Designing a nanobody against a metagenomic tail protein

The target is a tail protein found in metagenomes, possibly a single domain of it. The site is mostly loops and includes the start of the chain.

Target sequence: MARVTRTITSDAFTDPVKLSGYFNLSISGTWTGTITVQRSFDLGDTWHDVDTFTANTEEYGLEPEHTNAVYYRIGAKSSAFTGGSCNLRLSN

Starting nanobody: EVQLVESGGGLVQAGGSLRLSCAASGSIFSTSDVGWYRQAPGKQRVVVASIDSGGITDYSNSVKGRFTISRDNAKNTVYLQMNSLKPEDTAVYYCWLQDPNLDDYWGQGTQVTVSS

Co-folded model of the target and the binder:
């Protein structure tokens, strides 16, 4: 089941989603730029880069924290999206 | 299958208080993490507060000291006590639950409007 999705045509991120354990990410579409996965330890007040991608990708991640809430988002940082339309998904 | 129903929203003057409630159907509430998101007009939905199944709470900086999240497992209900409300707290507030299988469930949202 998808937790968050977003289709972007400019610098933007999905809504935050709480993830724990293994999770999936999906980047698809016809686009150029850099997509960044970020996580937050403070309910989205501050965000930390986890990984970046420059092409369509089907991958997984692992959030090892199980006692404290960790939130994720995926998207394009300021000036990182350069063209097209990109479908983003984070799910467990 | 879980259904979440929010209540307690409304119009309030700045400095006032509201208490939001969210009742969950089914048997998984006590083993689930629950919380509140909000979405202001024209903005993305953001996390406001959470409380895990063990009772550990967390808050965004914008609401720390003003809002208190709590849960009553016997009533399958999570609460958000909102004090010292400001116009920037105006938003639709969504109840959220994540079960042990990491499935997310959302309420329909309840409008909170804080007038100056």
């Amino acid at each position: 089941m998808a937790r968050v999705t977003r289709t972007i045509t400019s610098d933007a991120f999905t809504d935050p989603v709480k993830l724990s354990g293994y999770f999936n990410l999906s980047i698809s579409g016809t686009w150029t730029g850099t997509i960044t996965v970020q996580r937050s330890f403070d309910l989205g007040d501050t965000w930390h880069d986890v990984d970046t991608f420059t092409a369509n990708t089907e991958e997984y991640g692992l959030e090892p924290e199980h006692t404290n809430a960790v939130y994720y988002r995926i998207g394009a940082k300021s000036s990182a999206f350069t063209g097209g339309s990109c479908n983003l998904r984070l799910s467990n | 299958e879980v259904q979440l129903v929010e209540s307690g929203g409304g119009l309030v003057q700045a400095g006032g208080s509201l208490r939001l409630s969210c009742a969950a159907s089914g048997s998984i509430f006590s083993t689930s993490d629950v919380g509140w998101y909000r979405q202001a007009p024209g903005k993305q939905r953001v996390v406001v507060a959470s409380i895990d199944s063990g009772g550990i709470t967390d808050y965004s900086n914008s609401v720390k000291g003003r809002f208190t999240i709590s849960r009553d497992n016997a009533k399958n209900t999570v609460y958000l006590q909102m004090n010292s409300l400001k116009p920037e707290d105006t938003a639709v507030y969504y109840c959220w639950l994540q079960d042990p299988n990491l499935d997310d469930y959302w309420g329909q949202g309840t409008q909170v409007t804080v007038s100056s």

Numbering runs sequentially along each chain, without an antibody scheme. Initially, the binder's framework meets target D15, P16, L43, D45 and Y71, its D33 pairs with target K18, and its CDR3 lies near target M1 and R3. All structures, and all verdicts on whether binding improves, weakens or holds, are computed rather than measured. Each variant carries substitutions in the template, the best binder so far.

Problem: What does G54R+D58R do in CDR2?

Solution: It is predicted to boost binding and becomes the template. Binder R58 keeps the aspartate's packing against target L43 and adds a hydrogen bond to the target's F41 backbone. R54 grazes target T67 and N68, where glycine made no lasting contact. Arginine's reach may help at either position.

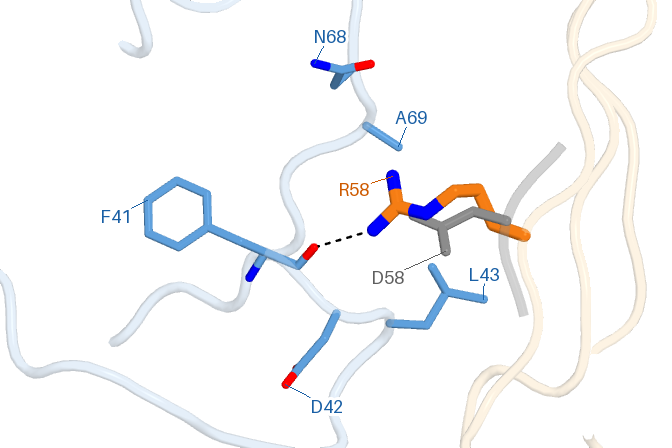
D58R near target F41, L43 and N68, with the old side chain gray, the new one orange and target residues blue. In every panel, a dashed line is a polar contact in that particular model; the description keeps to bonds found in a majority of the models.

Problem: How does D103E+D104E in CDR3 fare?

Solution: Binding is predicted to diminish sharply. Binder D103 rested against target M1, and D104 brushed target R3 and V17. The longer glutamates preserve the charge, but the variant cannot be placed reliably, leaving the cause unclear.

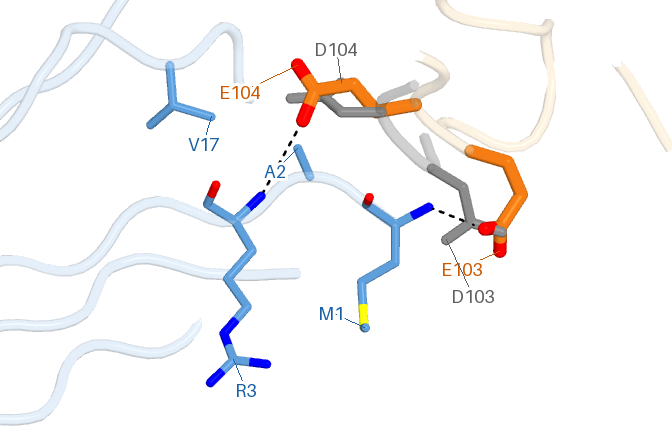
D103E+D104E near target M1, A2, R3 and V17.

Problem: What follows from N101F+L102I, also in CDR3?

Solution: The pair is predicted to diminish binding. Binder position 101 makes no lasting contact before or after. Position 102 trades packing against target N92 for a backbone hydrogen bond with target M1, so the added hydrophobic bulk finds no evident use.

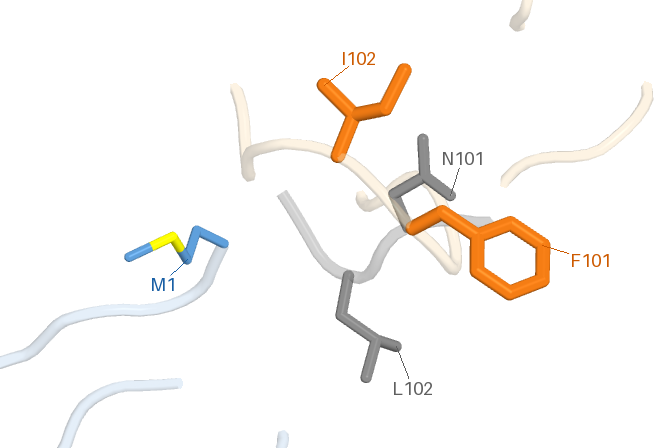
N101F+L102I near target M1, with the old binder laid onto the new pose.

Problem: Does F29V in CDR1 matter?

Solution: It is predicted to boost binding and joins the template. Neither side chain steadily touches the target, so the effect is presumably indirect, perhaps through loop shape. Elsewhere, binder D33 gains packing against target K18, and binder R54 hydrogen-bonds to target N68.

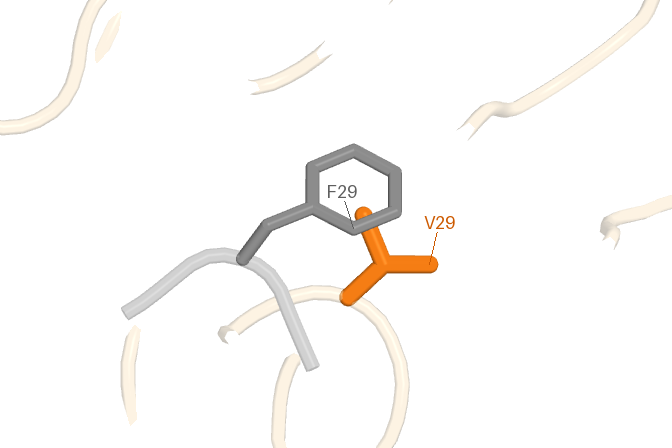
F29V, with no target residue close enough to be drawn.

Problem: What happens with R54Q+D103F?

Solution: Predicted binding diminishes. The shorter Q54 loses arginine's hydrogen bond to target N68. Binder F103 packs against target M1 but cannot make aspartate's side-chain hydrogen bond to that backbone. Either loss could be responsible.

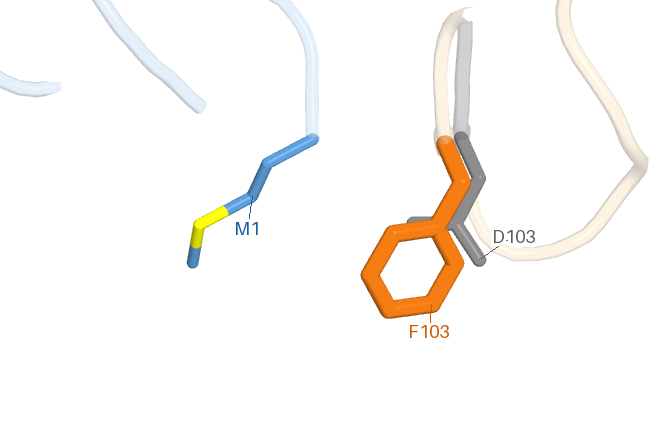
D103F beside target M1.

Problem: What is the effect of R58E+D104E?

Solution: This variant is predicted to diminish binding. Binder E58 packs against target L43, N68 and A69 but cannot donate arginine's hydrogen bonds to the target's F41 and A69 backbone. Binder R54 also loses target N68, although binder S50 and D52 now engage it. E104 still rests on target A2, which makes the charge reversal at 58 the likelier cause.

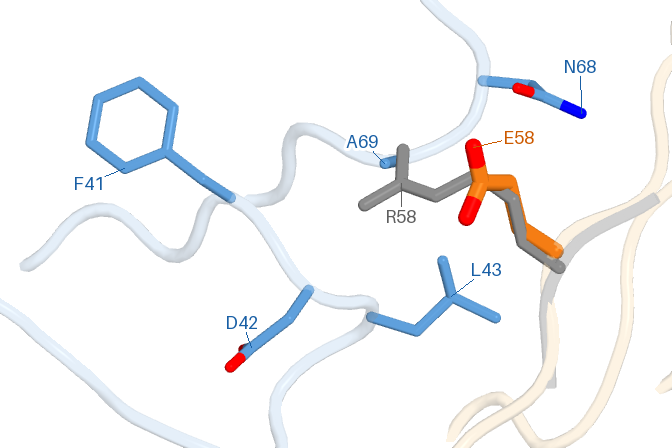
R58E among target F41, L43, N68 and A69.

Problem: How does S50H+L102S compare?

Solution: A boost in binding is predicted, and both substitutions enter the template. Binder S50 only skimmed target L43 and Y71, whereas histidine packs against both and target K18, and hydrogen-bonds to Y71. Binder S102 gives up leucine's packing against target S20 and just brushes target N92. The better-filled space at 50 is a plausible explanation, though it is not isolated.

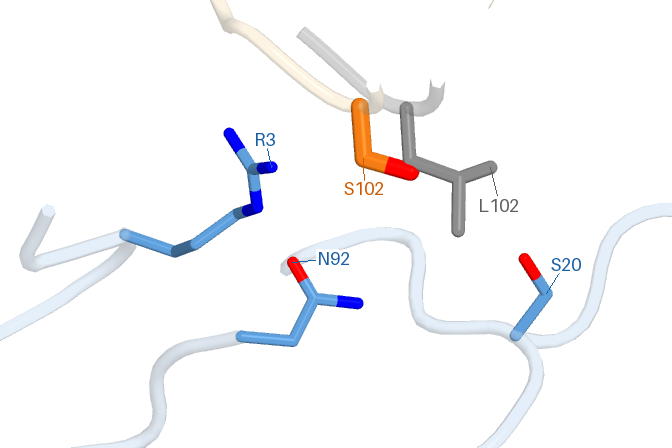
L102S near target R3, S20 and N92.

Problem: What does D104S do alone?

Solution: It is predicted to diminish binding greatly. Binder D104 lightly touched target M1, R3 and V17, and serine lightly touches target M1 and A2. Binder Q44 loses a hydrogen bond to the target's T14 backbone, and H50 loses packing against target Y71. These modest changes do not fully explain the drop.

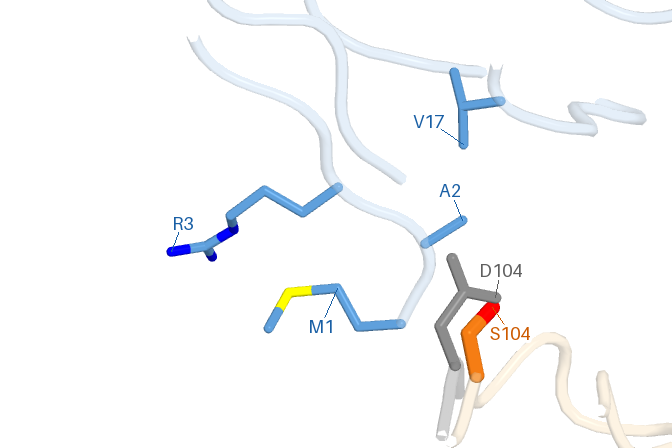
D104S near target M1, A2, R3 and V17.

Problem: What comes of D33I+D52L, in CDR1 and CDR2?

Solution: Predicted binding diminishes steeply, and no dependable pose emerges. Binder D33 formed a salt bridge with target K18, which isoleucine cannot do, while D52 only grazed target T67. Losing the charge pair is the more obvious suspect.

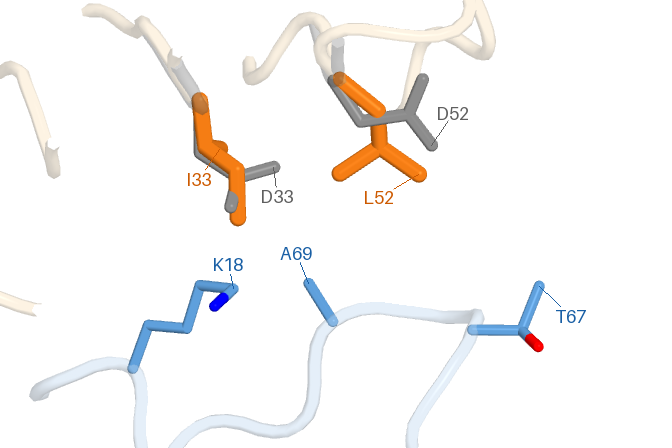
D33I+D52L near target K18, T67 and A69, with the variant laid onto the earlier pose.

Problem: How does P100R+D104S perform?

Solution: It is predicted to diminish binding severely, and its position on the target is uncertain. Binder P100 had no lasting contact, and D104 only light ones. Removing proline might loosen CDR3, but D104S alone already fares poorly in this template.

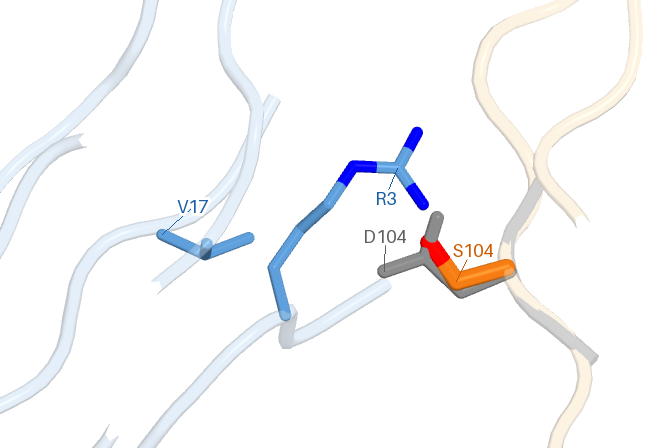
D104S near target R3 and V17, with the variant laid onto the earlier pose.

Problem: What does H50F+Y59L do in CDR2?

Solution: Binding is predicted to diminish greatly. Binder F50 packs against target K18, A69 and Y71, but loses histidine's contact with L43 and its hydrogen bond to Y71. Binder position 59 stops brushing target D45, and binder R45 loses its hold on target D15. A polar ring may suit position 50 better, though Y59L could share responsibility.

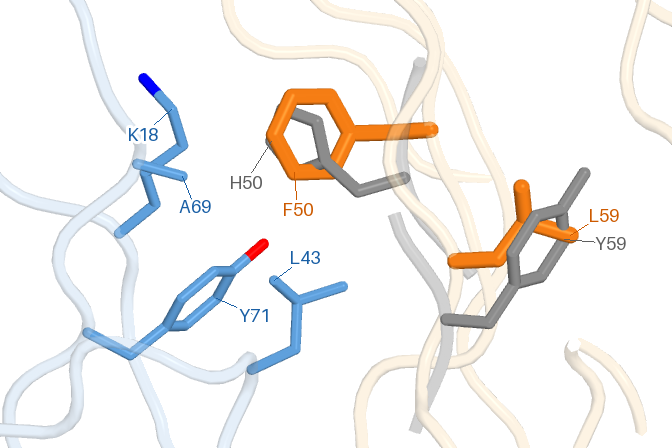
H50F+Y59L near target K18, L43, A69 and Y71.

Problem: What results from D33E+D104T?

Solution: The pair is predicted to diminish binding sharply. Binder E33 keeps the salt bridge to target K18 but loses the packing. T104 replaces light contacts with a hydrogen bond to the target's M1 backbone and packing against target A2. Meanwhile, binder H50 loses packing against target L43 and Y71, and Q44 loses its bond to target D15. Keeping the salt bridge is apparently not enough.

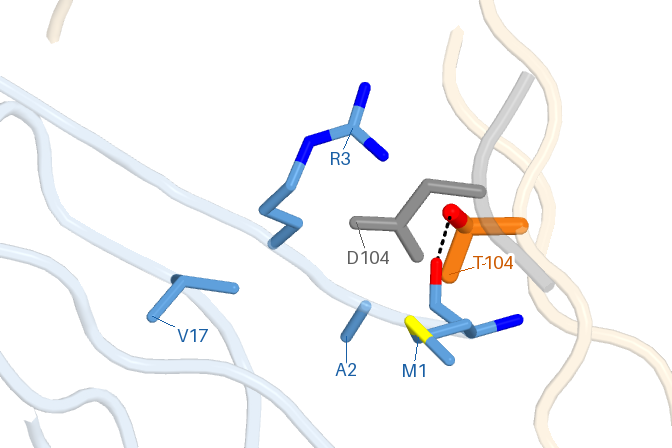
D104T near target M1, A2, R3 and V17.

Problem: How does W96E+D104S in CDR3 fare?

Solution: It is predicted to boost binding and becomes the template. Binder W96 packed against target K18, while E96 makes no lasting contact, and S104 settles against target A2. Binder Y37 shifts from target P16 to hydrogen-bond and pack with target Y71, and binder R45 gains a salt bridge to target D15. Since D104S alone fares poorly, W96E makes the difference in this pairing, perhaps because removing the bulky ring lets the framework reseat.

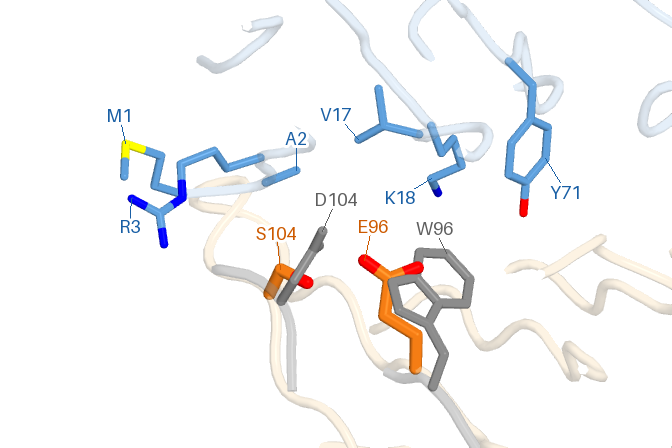
W96E+D104S near target M1, A2, K18 and Y71.

Problem: What happens with D33S+D52W?

Solution: A large drop in binding is predicted, with no reliable pose. Serine cannot keep binder D33's salt bridge to target K18, and tryptophan adds bulk where D52 merely skimmed target T67. Either could disrupt the fit.

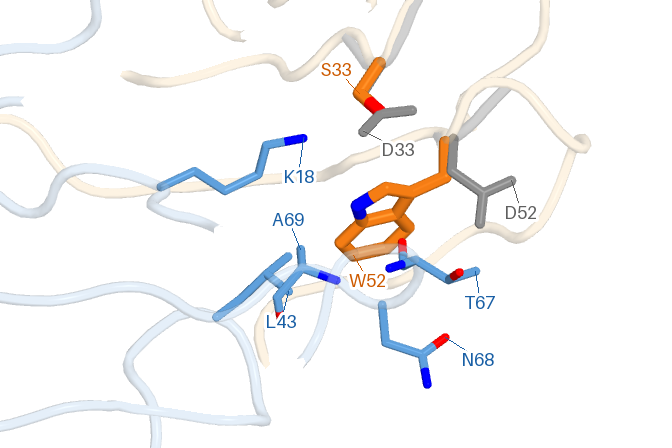
D33S+D52W near target K18, T67 and N68, with the variant laid onto the earlier pose.

Problem: What does S104R do?

Solution: It is predicted to diminish binding greatly. Arginine keeps serine's packing against target A2, reaches target V17 and hydrogen-bonds to the target's R3 backbone, while binder R45 loses its backbone bond to target D15. The added contacts do not explain the result, but a positive charge near R3 may be unfavorable.

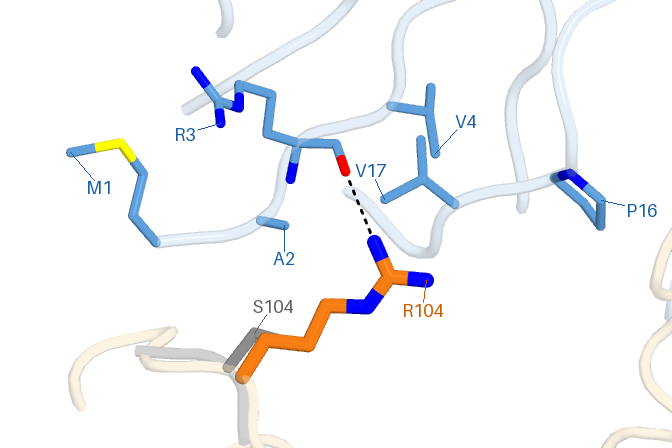
S104R near target A2, R3 and V17.

Problem: What is the effect of H50S+S104D?

Solution: Predicted binding diminishes steeply. Binder H50 packed against target K18, L43 and A69, whereas serine only brushes target L43 and Y71. D104 keeps target A2 and adds a backbone bond with target M1, but binder Y37 and R54 lose their hydrogen bonds to target Y71 and N68, respectively. The emptied space at 50 probably contributes.

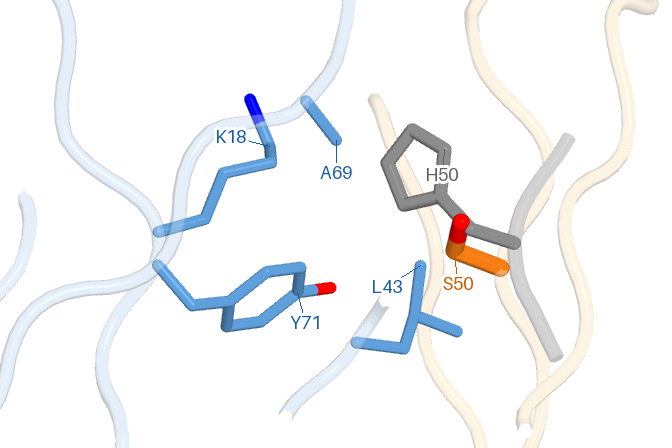
H50S near target K18, L43, A69 and Y71.

Problem: How does S102D in CDR3 compare?

Solution: It is predicted to leave binding about the same, and the template stays. Both binder residues hydrogen-bond to target M1 backbone to backbone, which may explain why the side chain matters little.

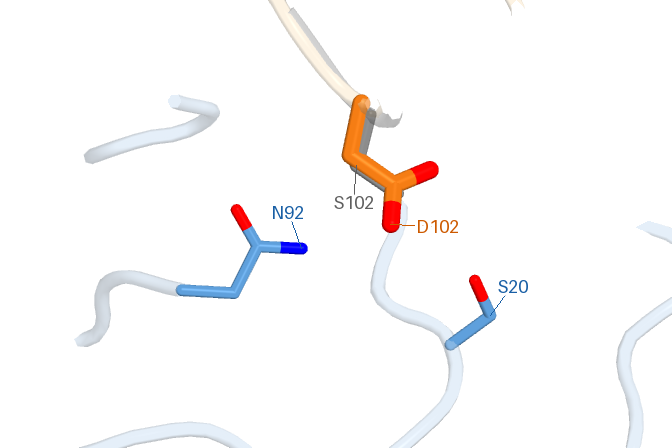
S102D near target S20 and N92.

The best design carries F29V+S50H+G54R+D58R+W96E+L102S+D104S. It has a confidently modelled interface and is predicted to bind far better than the starting nanobody.

Final sequence: EVQLVESGGGLVQAGGSLRLSCAASGSIVSTSDVGWYRQAPGKQRVVVAHIDSRGITRYSNSVKGRFTISRDNAKNTVYLQMNSLKPEDTAVYYCELQDPNSDSYWGQGTQVTVSS

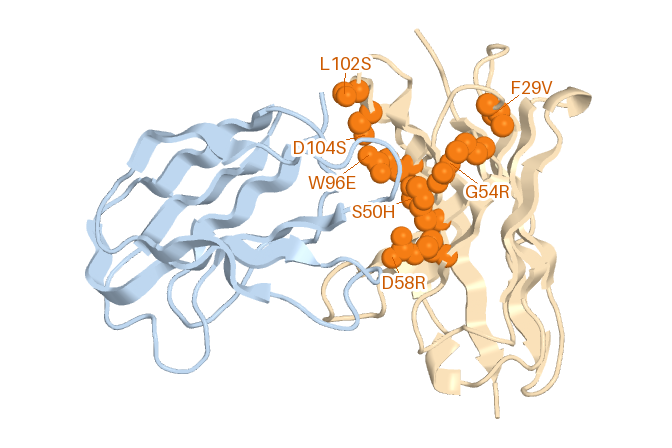
The final complex, with the target pale blue, the binder pale orange and side chains that differ from the start as orange spheres.

For this target, the predictions favor a short acid at binder position 33 facing target K18, a polar ring at 50 against target K18 and L43, and long hydrogen-bond donors at 54 and 58 for target N68 and the F41 backbone. The binder's framework carries much of the rest: Q44 and R45 hold target D15, Y37 and V47 meet target Y71, and N61 bonds to target D45. Valine is favored over phenylalanine at 29.

In the binder's CDR3, Q98 bonds to the target's K18 backbone, and small polar residues at 102 to 104 suit target M1 and A2, with S104 favored only alongside E96. The predictions discourage arginine at 104 and, from paired substitutions only, an acid at 58, serine or phenylalanine at 50, and replacing D33.